# A helical minibinder for ribosome-binding factor A

The starting design was a 64-residue minibinder with two helices joined by a loop, both lying against ribosome-binding factor A from an Actinomycetes bacterium.

Starting design: SRELKRALYRIKREWSSLLQQLFAAHRSPDSFSPRAQRRIAELRAQLERARREARRLLREAEAQ

Target: MARRSNERAYGGAASFPRTRRVNQFLREVVADELERLSDADERLRLLTVTDVATSPDLRNATIYFGSLSEDAIEALEERRIAIQRAVGSQSRMKRTPKLSFELDPAVTEGAKIDEALRRLDQRDATD

Predicted structure:
């Protein structure tokens, strides 16, 4: 197709289209497995997978969450092997990506705005 | 500095609204449908635009 472009730099993560299908697959499988695990582990009940970023070589993938408490992080680490096994069992890939779990950067960006506002308010109060 | 705080409040309000809509879209039972995926992509594009503006304002705030 003539539409294929060398404009990959403008898209960042979107510049790796073959990972898009893998990202969608991982989001579905991980979300489903976490739902299943949450019946026995309350720390997982409020997790929402909001994004997935898979490395271009498909060896590593980061699963992003809309909220990620310390208890949830502990639970994810305890369940890491089970989650990776669920992905592997449903995958047709030769190798499934190694999973990492992080807070969605969009949440962190919002917190930076809050901190800046707090700092500006503090400066105004000390003038 | 008052204009900077006003702009940061405005962008924070926009950011929060976009995040709420994005997370709601991911929680929807039809979140994997093509329509939901287009909605999610559109929200992500809006967030990216808002992120660039927020980054500019944060740099200005750091300089003060």

Binder helix 1 followed the target helix spanning A106 to D124. The binder's loop region met target R27 and E28, while helix 2 reached target T50, D51, D104 and E109. All structures and outcomes here were computed, with no experimental check. Residues belong to the binder unless marked as the target's.

## 1. H26W/Q37N/R44K

With H26W/Q37N/R44K, predicted binding came out weaker than for the starting design. W26 kept the hydrogen bond to the target T50 backbone but left target R27, to which N37 also lost its hydrogen bond. K44 formed a salt bridge with target D51, giving up target T50 and D104. The thinner polar network may explain the loss.

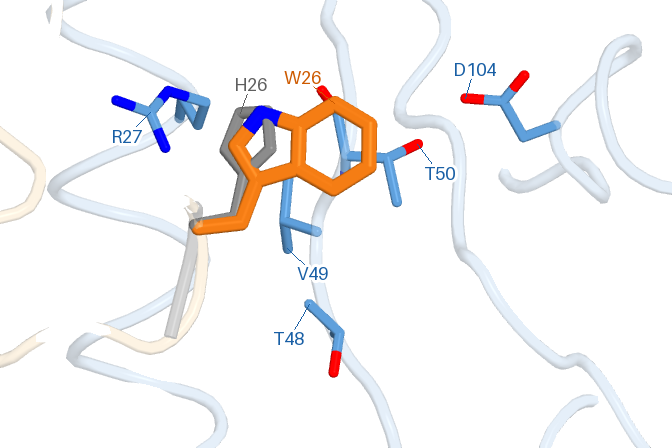
H26W near target R27 and T50, with the old side chain gray, the new one orange and target residues blue. Dashes in these pictures mark polar contacts in a single prediction; some don't hold up in repeat predictions, and the text doesn't count them.

## 2. F23V/R44I/Q64I

When F23V/R44I/Q64I was made, modelled binding went down sharply. The binder shifted, and the smaller V23 touched target T48 instead of T50, G66 and V107. Nonpolar I44 could not reproduce arginine's polar bonds, while I64 rested against target L120 and R123. The starting design remained the current lead.

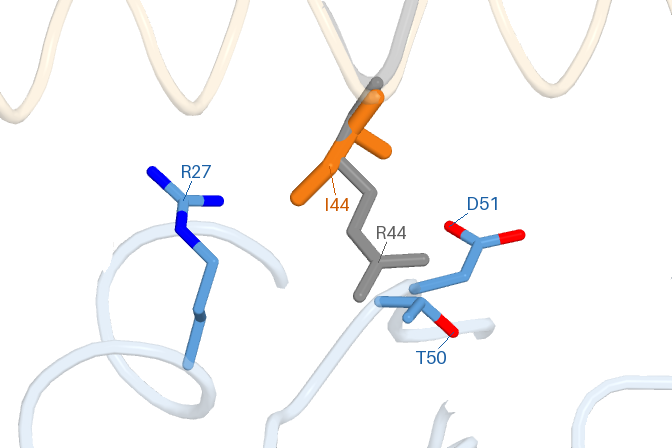
R44I beside target R27, T50 and D51, with the old binder laid onto the new pose.

## 3. Q37D/R51G/A54S

After Q37D/R51G/A54S, the binder was predicted to hold the target more tightly than the current lead did. D37 turned a hydrogen bond with target R27 into a salt bridge and also bonded to target Q24. G51 largely withdrew from target E109, and S54 stayed against target I113. The new charge pair plausibly helped, though it was not tested alone. All three substitutions were carried forward.

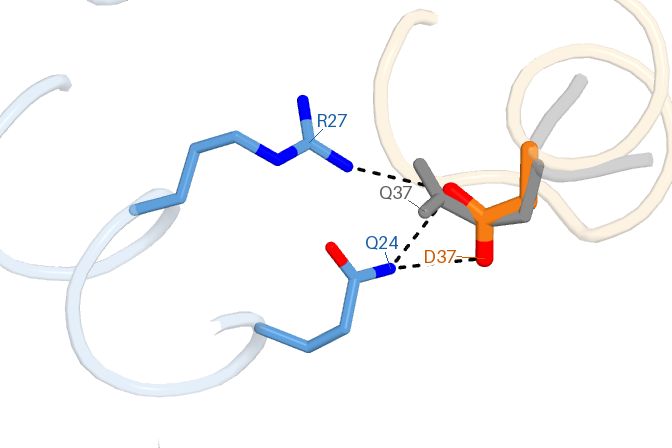
Q37D with target Q24 and R27.

## 4. K12S/R52P/R55Q

With K12S/R52P/R55Q in place, computed binding rose. S12 replaced lysine's salt bridge to target D114 with a hydrogen bond. Q55 exchanged a salt bridge with target E109 for a hydrogen bond to target Y10, which W15 and R44 now also reached. Position 52 made no lasting contact before or after. Engaging this target loop may have outweighed the lost charge pairs, and the candidate became the current lead.

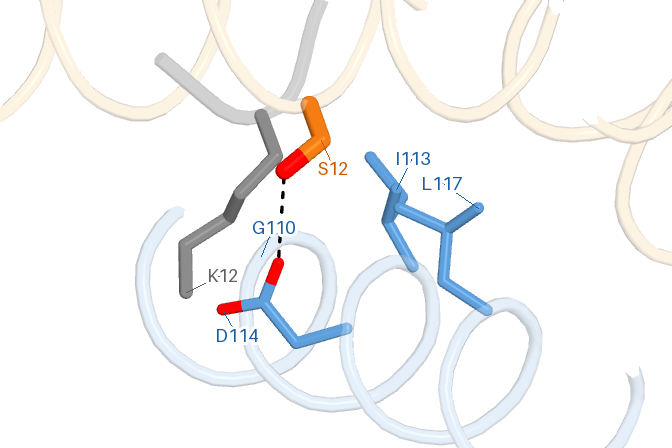
K12S among target I113, D114 and L117.

## 5. K5Y/L8W/W15Y

K5Y/L8W/W15Y was a predicted loss for binding. Y5 still lay against target L120 but lacked lysine's salt bridges to target D121 and D124. Y15 kept the bond to the target A106 backbone but lost target Y10. W8 spread from target L117 onto A116 and L120, apparently without making up the difference.

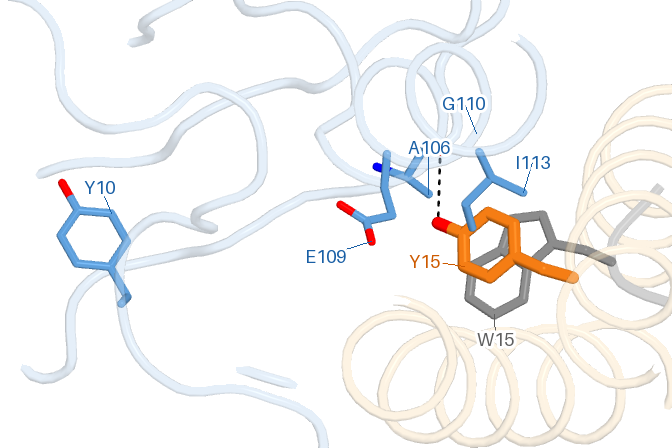
W15Y with target Y10, A106, E109 and I113.

## 6. L4I/S12V/G51I

As modelled, L4I/S12V/G51I was a large loss for binding. I4 let go of target L120, and V12, having no hydroxyl, touched target I113 and D114 without serine's hydrogen bond. I51 reached target E109, but W15 lost target Y10 and I113. Added hydrophobic bulk seemed a poor trade for those contacts.

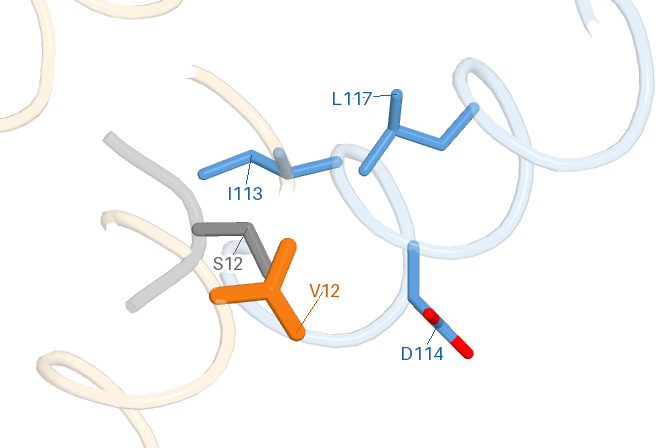
S12V beside target I113, D114 and L117.

## 7. L4E/F32W/S54G

With L4E/F32W/S54G, predicted binding came out far weaker than for the current lead. The binder could not be placed reliably, so its new contacts were unknown. Previously, L4 had met target L120, F32 target R27 and E28, and S54 target E109. A charge at a nonpolar contact, a larger ring or a helix-loosening glycine could each have hurt.

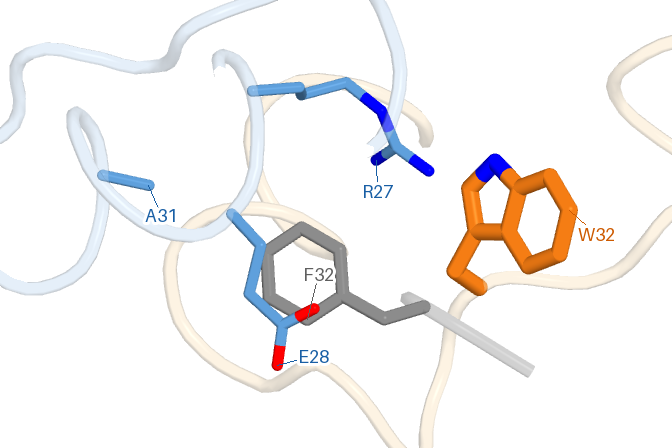
F32W laid onto the earlier design's pose, near target R27, E28 and A31.

## 8. L19Y/H26Y/F32Y

When L19Y/H26Y/F32Y was introduced, expected binding went down. Y19 gained a hydrogen bond to the target G66 backbone but left target A106, and Y32 kept phenylalanine's partners. Y26 lost histidine's hydrogen bonds to target R27 and V49, while R44 lost its bond to target T50. Poorer hydrogen bonding in this patch was a plausible cause.

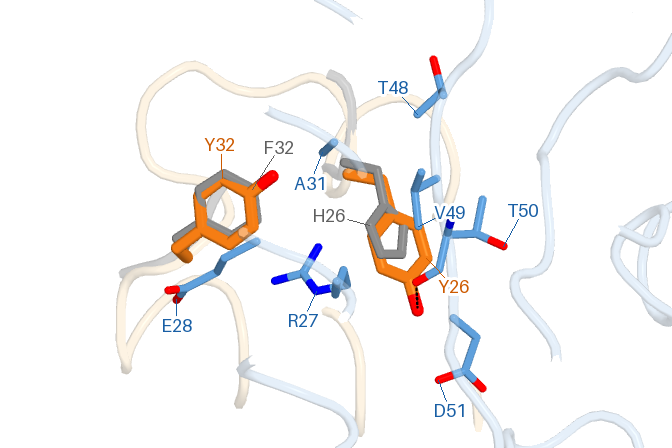
H26Y and F32Y with target R27, E28, V49 and T50.

## 9. I11E/G51Y/L58M

After I11E/G51Y/L58M, the modelled binder held on about as tightly as the current lead. E11 mostly lost target I113, Y51 engaged target A9, Y10 and E109, and M58 added target A116. R44 and E48 lost backbone bonds to target Y10 and G11, respectively. Gains and losses may have cancelled, and the substitutions were not kept.

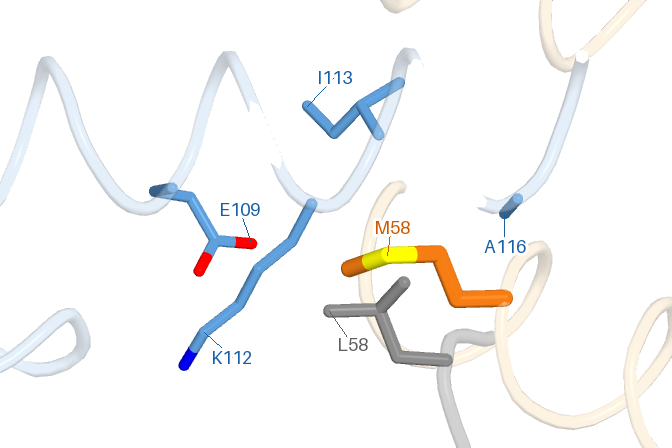
L58M against target K112, I113 and A116.

## 10. L19F/E48D

With L19F/E48D in place, predicted binding rose. The broader F19 retained target A106 and V107 and extended to target D104. The shorter D48 traded a backbone bond with target G11 for a salt bridge to target R8 and a hydrogen bond to target Y10. Either the wider packing or the charge pairing could have helped, and both substitutions joined the current lead.

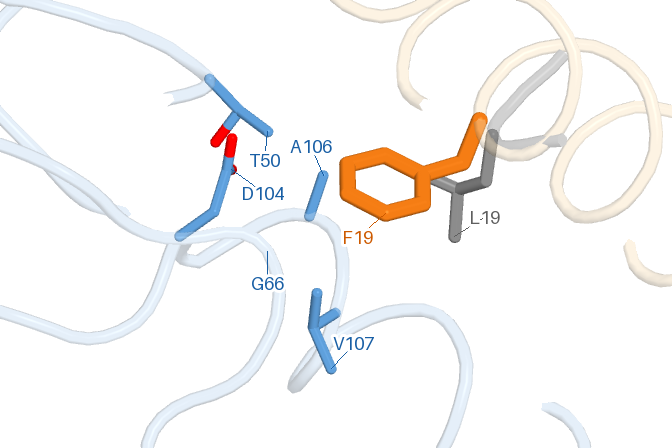
L19F with target D104, A106 and V107.

## 11. S54T/E62L

S54T/E62L was a large computed loss for binding. T54 leaned on target I113 and dropped serine's hydrogen bond to target E109, while position 62 only grazed target R119 either way. I11 lost target I113, and H26 its bond to target R27. Threonine's extra methyl may have disturbed the fit, but the contacts did not clearly explain so large a drop.

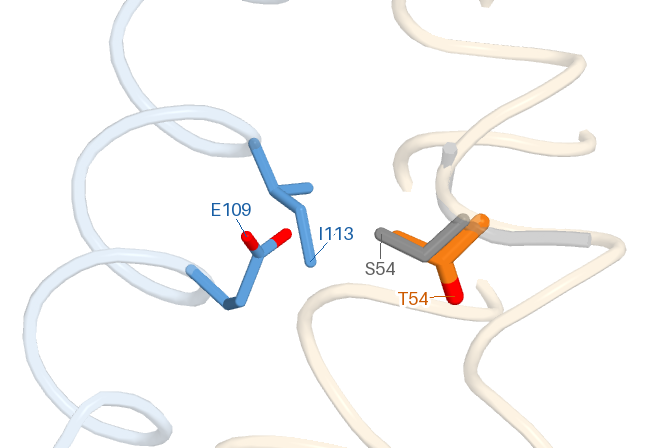
S54T near target E109 and I113.

## 12. L4M/K5R/F23P

Judging by the prediction, L4M/K5R/F23P was a heavy loss for binding. The binder moved, M4 and R5 both left target L120, and R5 paired with target D121 but no longer D124. P23 scarcely reached target T48 and lost G66. Proline removed an aromatic surface and may also have distorted helix 1.

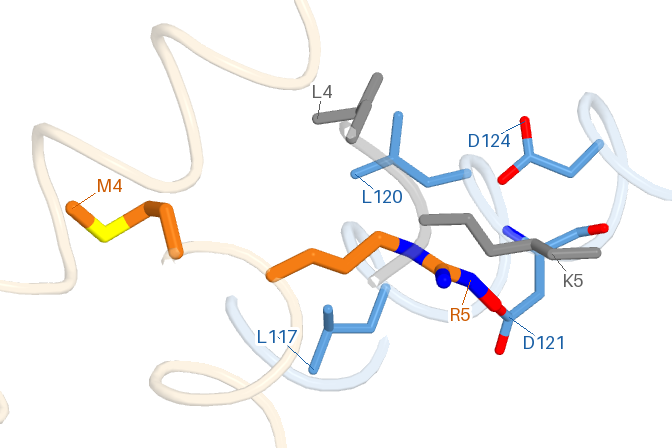
K5R and L4M near target L120, D121 and D124, with the old binder laid onto the new pose.

## 13. S12T/R44P/D48E

With S12T/R44P/D48E, modelled binding came out far weaker than for the current lead. No trustworthy arrangement emerged, so new contacts offered no explanation. S12 had bonded to target D114, and D48 to target R8 and Y10. Proline could not supply the bonds R44 had made to target Y10, T50, D51 and D104, and might have bent helix 2.

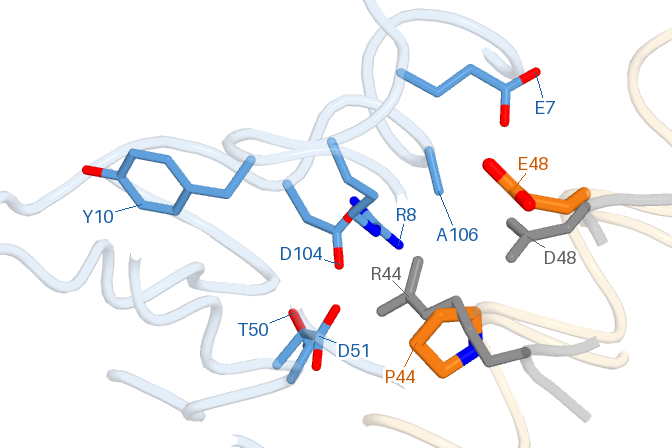
R44P and D48E with target R8, Y10, D51 and D104.

## 14. F32L/R44H

When F32L/R44H was made, predicted binding went down. L32 kept target E28 but lost R27. H44 still met target T50 and D51 but, being shorter and mostly neutral, formed neither of arginine's salt bridges. D48 also lost its bond to target Y10, suggesting that R44 had helped organize this region.

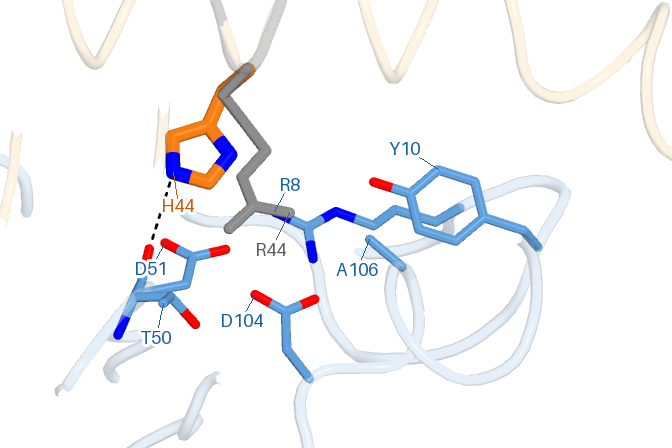
R44H among target Y10, T50, D51 and D104.

## 15. S12R/F23I/A61R

After S12R/F23I/A61R, the binder was expected to hold on far more loosely than the current lead. R12 formed a salt bridge with target D114, but W15 lost target Y10 and E109. I23 kept target T48 without reaching G66. R61 gave up a backbone bond to target R119 and sat near target R123, where like charges may have repelled.

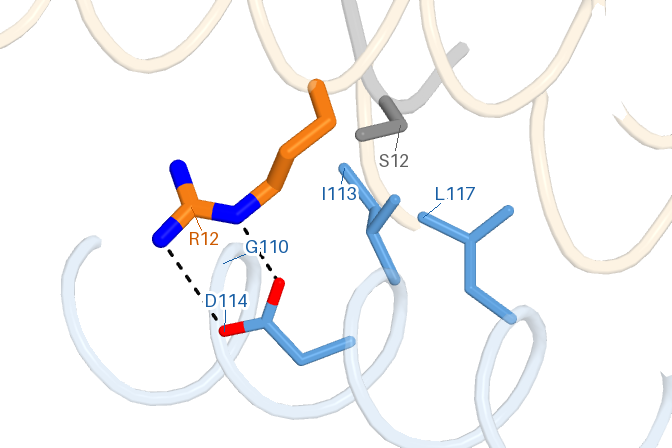
S12R beside target I113, D114 and L117.

## 16. I11Y/S12M/F32K

With I11Y/S12M/F32K in place, computed binding fell steeply. Y11 stayed on target I113, and M12 covered target I113, D114 and L117 without serine's hydrogen bond. K32 left target R27 and E28 to pair with target D32. The new contacts apparently did not replace those of the hydroxyl and the ring.

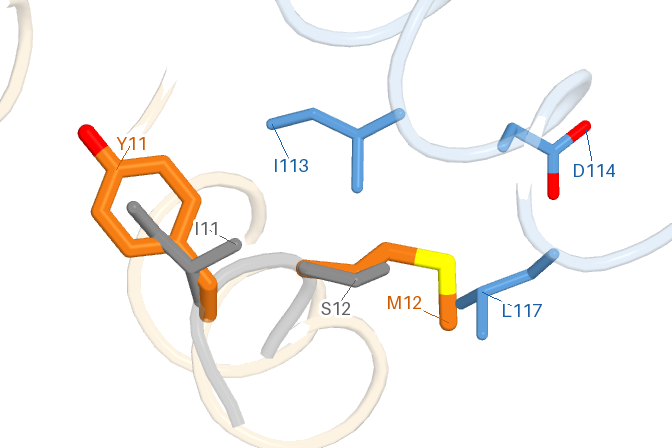
S12M and I11Y with target I113, D114 and L117.

## The final design

Candidate 10 was the best overall, with a confidently modelled interface and far better predicted binding than the start. It carried K12S/L19F/Q37D/E48D/R51G/R52P/A54S/R55Q.

Final sequence: SRELKRALYRISREWSSLFQQLFAAHRSPDSFSPRADRRIAELRAQLDRAGPESQRLLREAEAQ

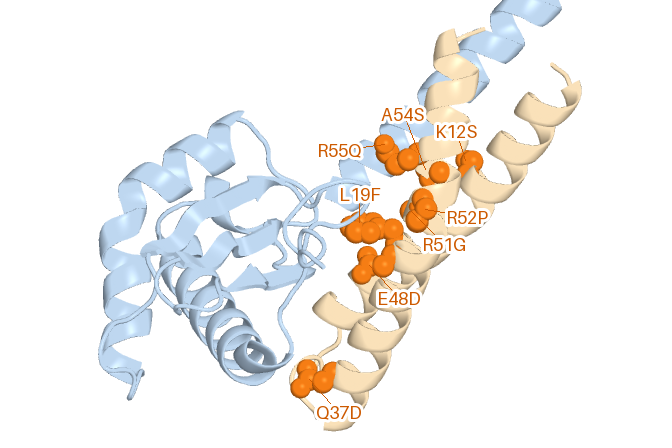
The final complex, with the target pale blue, the binder pale orange and side chains that differ from the start as orange spheres.

## What the target wants

Substitutions always came in groups, so preferences at single positions are inferences. Along the target's A106 to D124 helix, the predictions favored nonpolar packing from L4, L8, W15 and F19, a positive K5 facing target D121 and D124, and small serines at 12 and 54 bonding to target D114 and E109.

Near the binder's loop, they favored phenylalanine at 23 and 32, a hydrogen-bonding H26, and an acidic D37 facing target R27. On helix 2, the long, positive R44 linked target Y10, T50, D51 and D104, with acidic D48 pairing with target R8.

The predictions argued against replacing L4, F23, F32 or R44, or enlarging S12, since every candidate that did so fared worse. Proline appeared in an improved design at 52, but accompanied large predicted losses at the interface positions 23 and 44.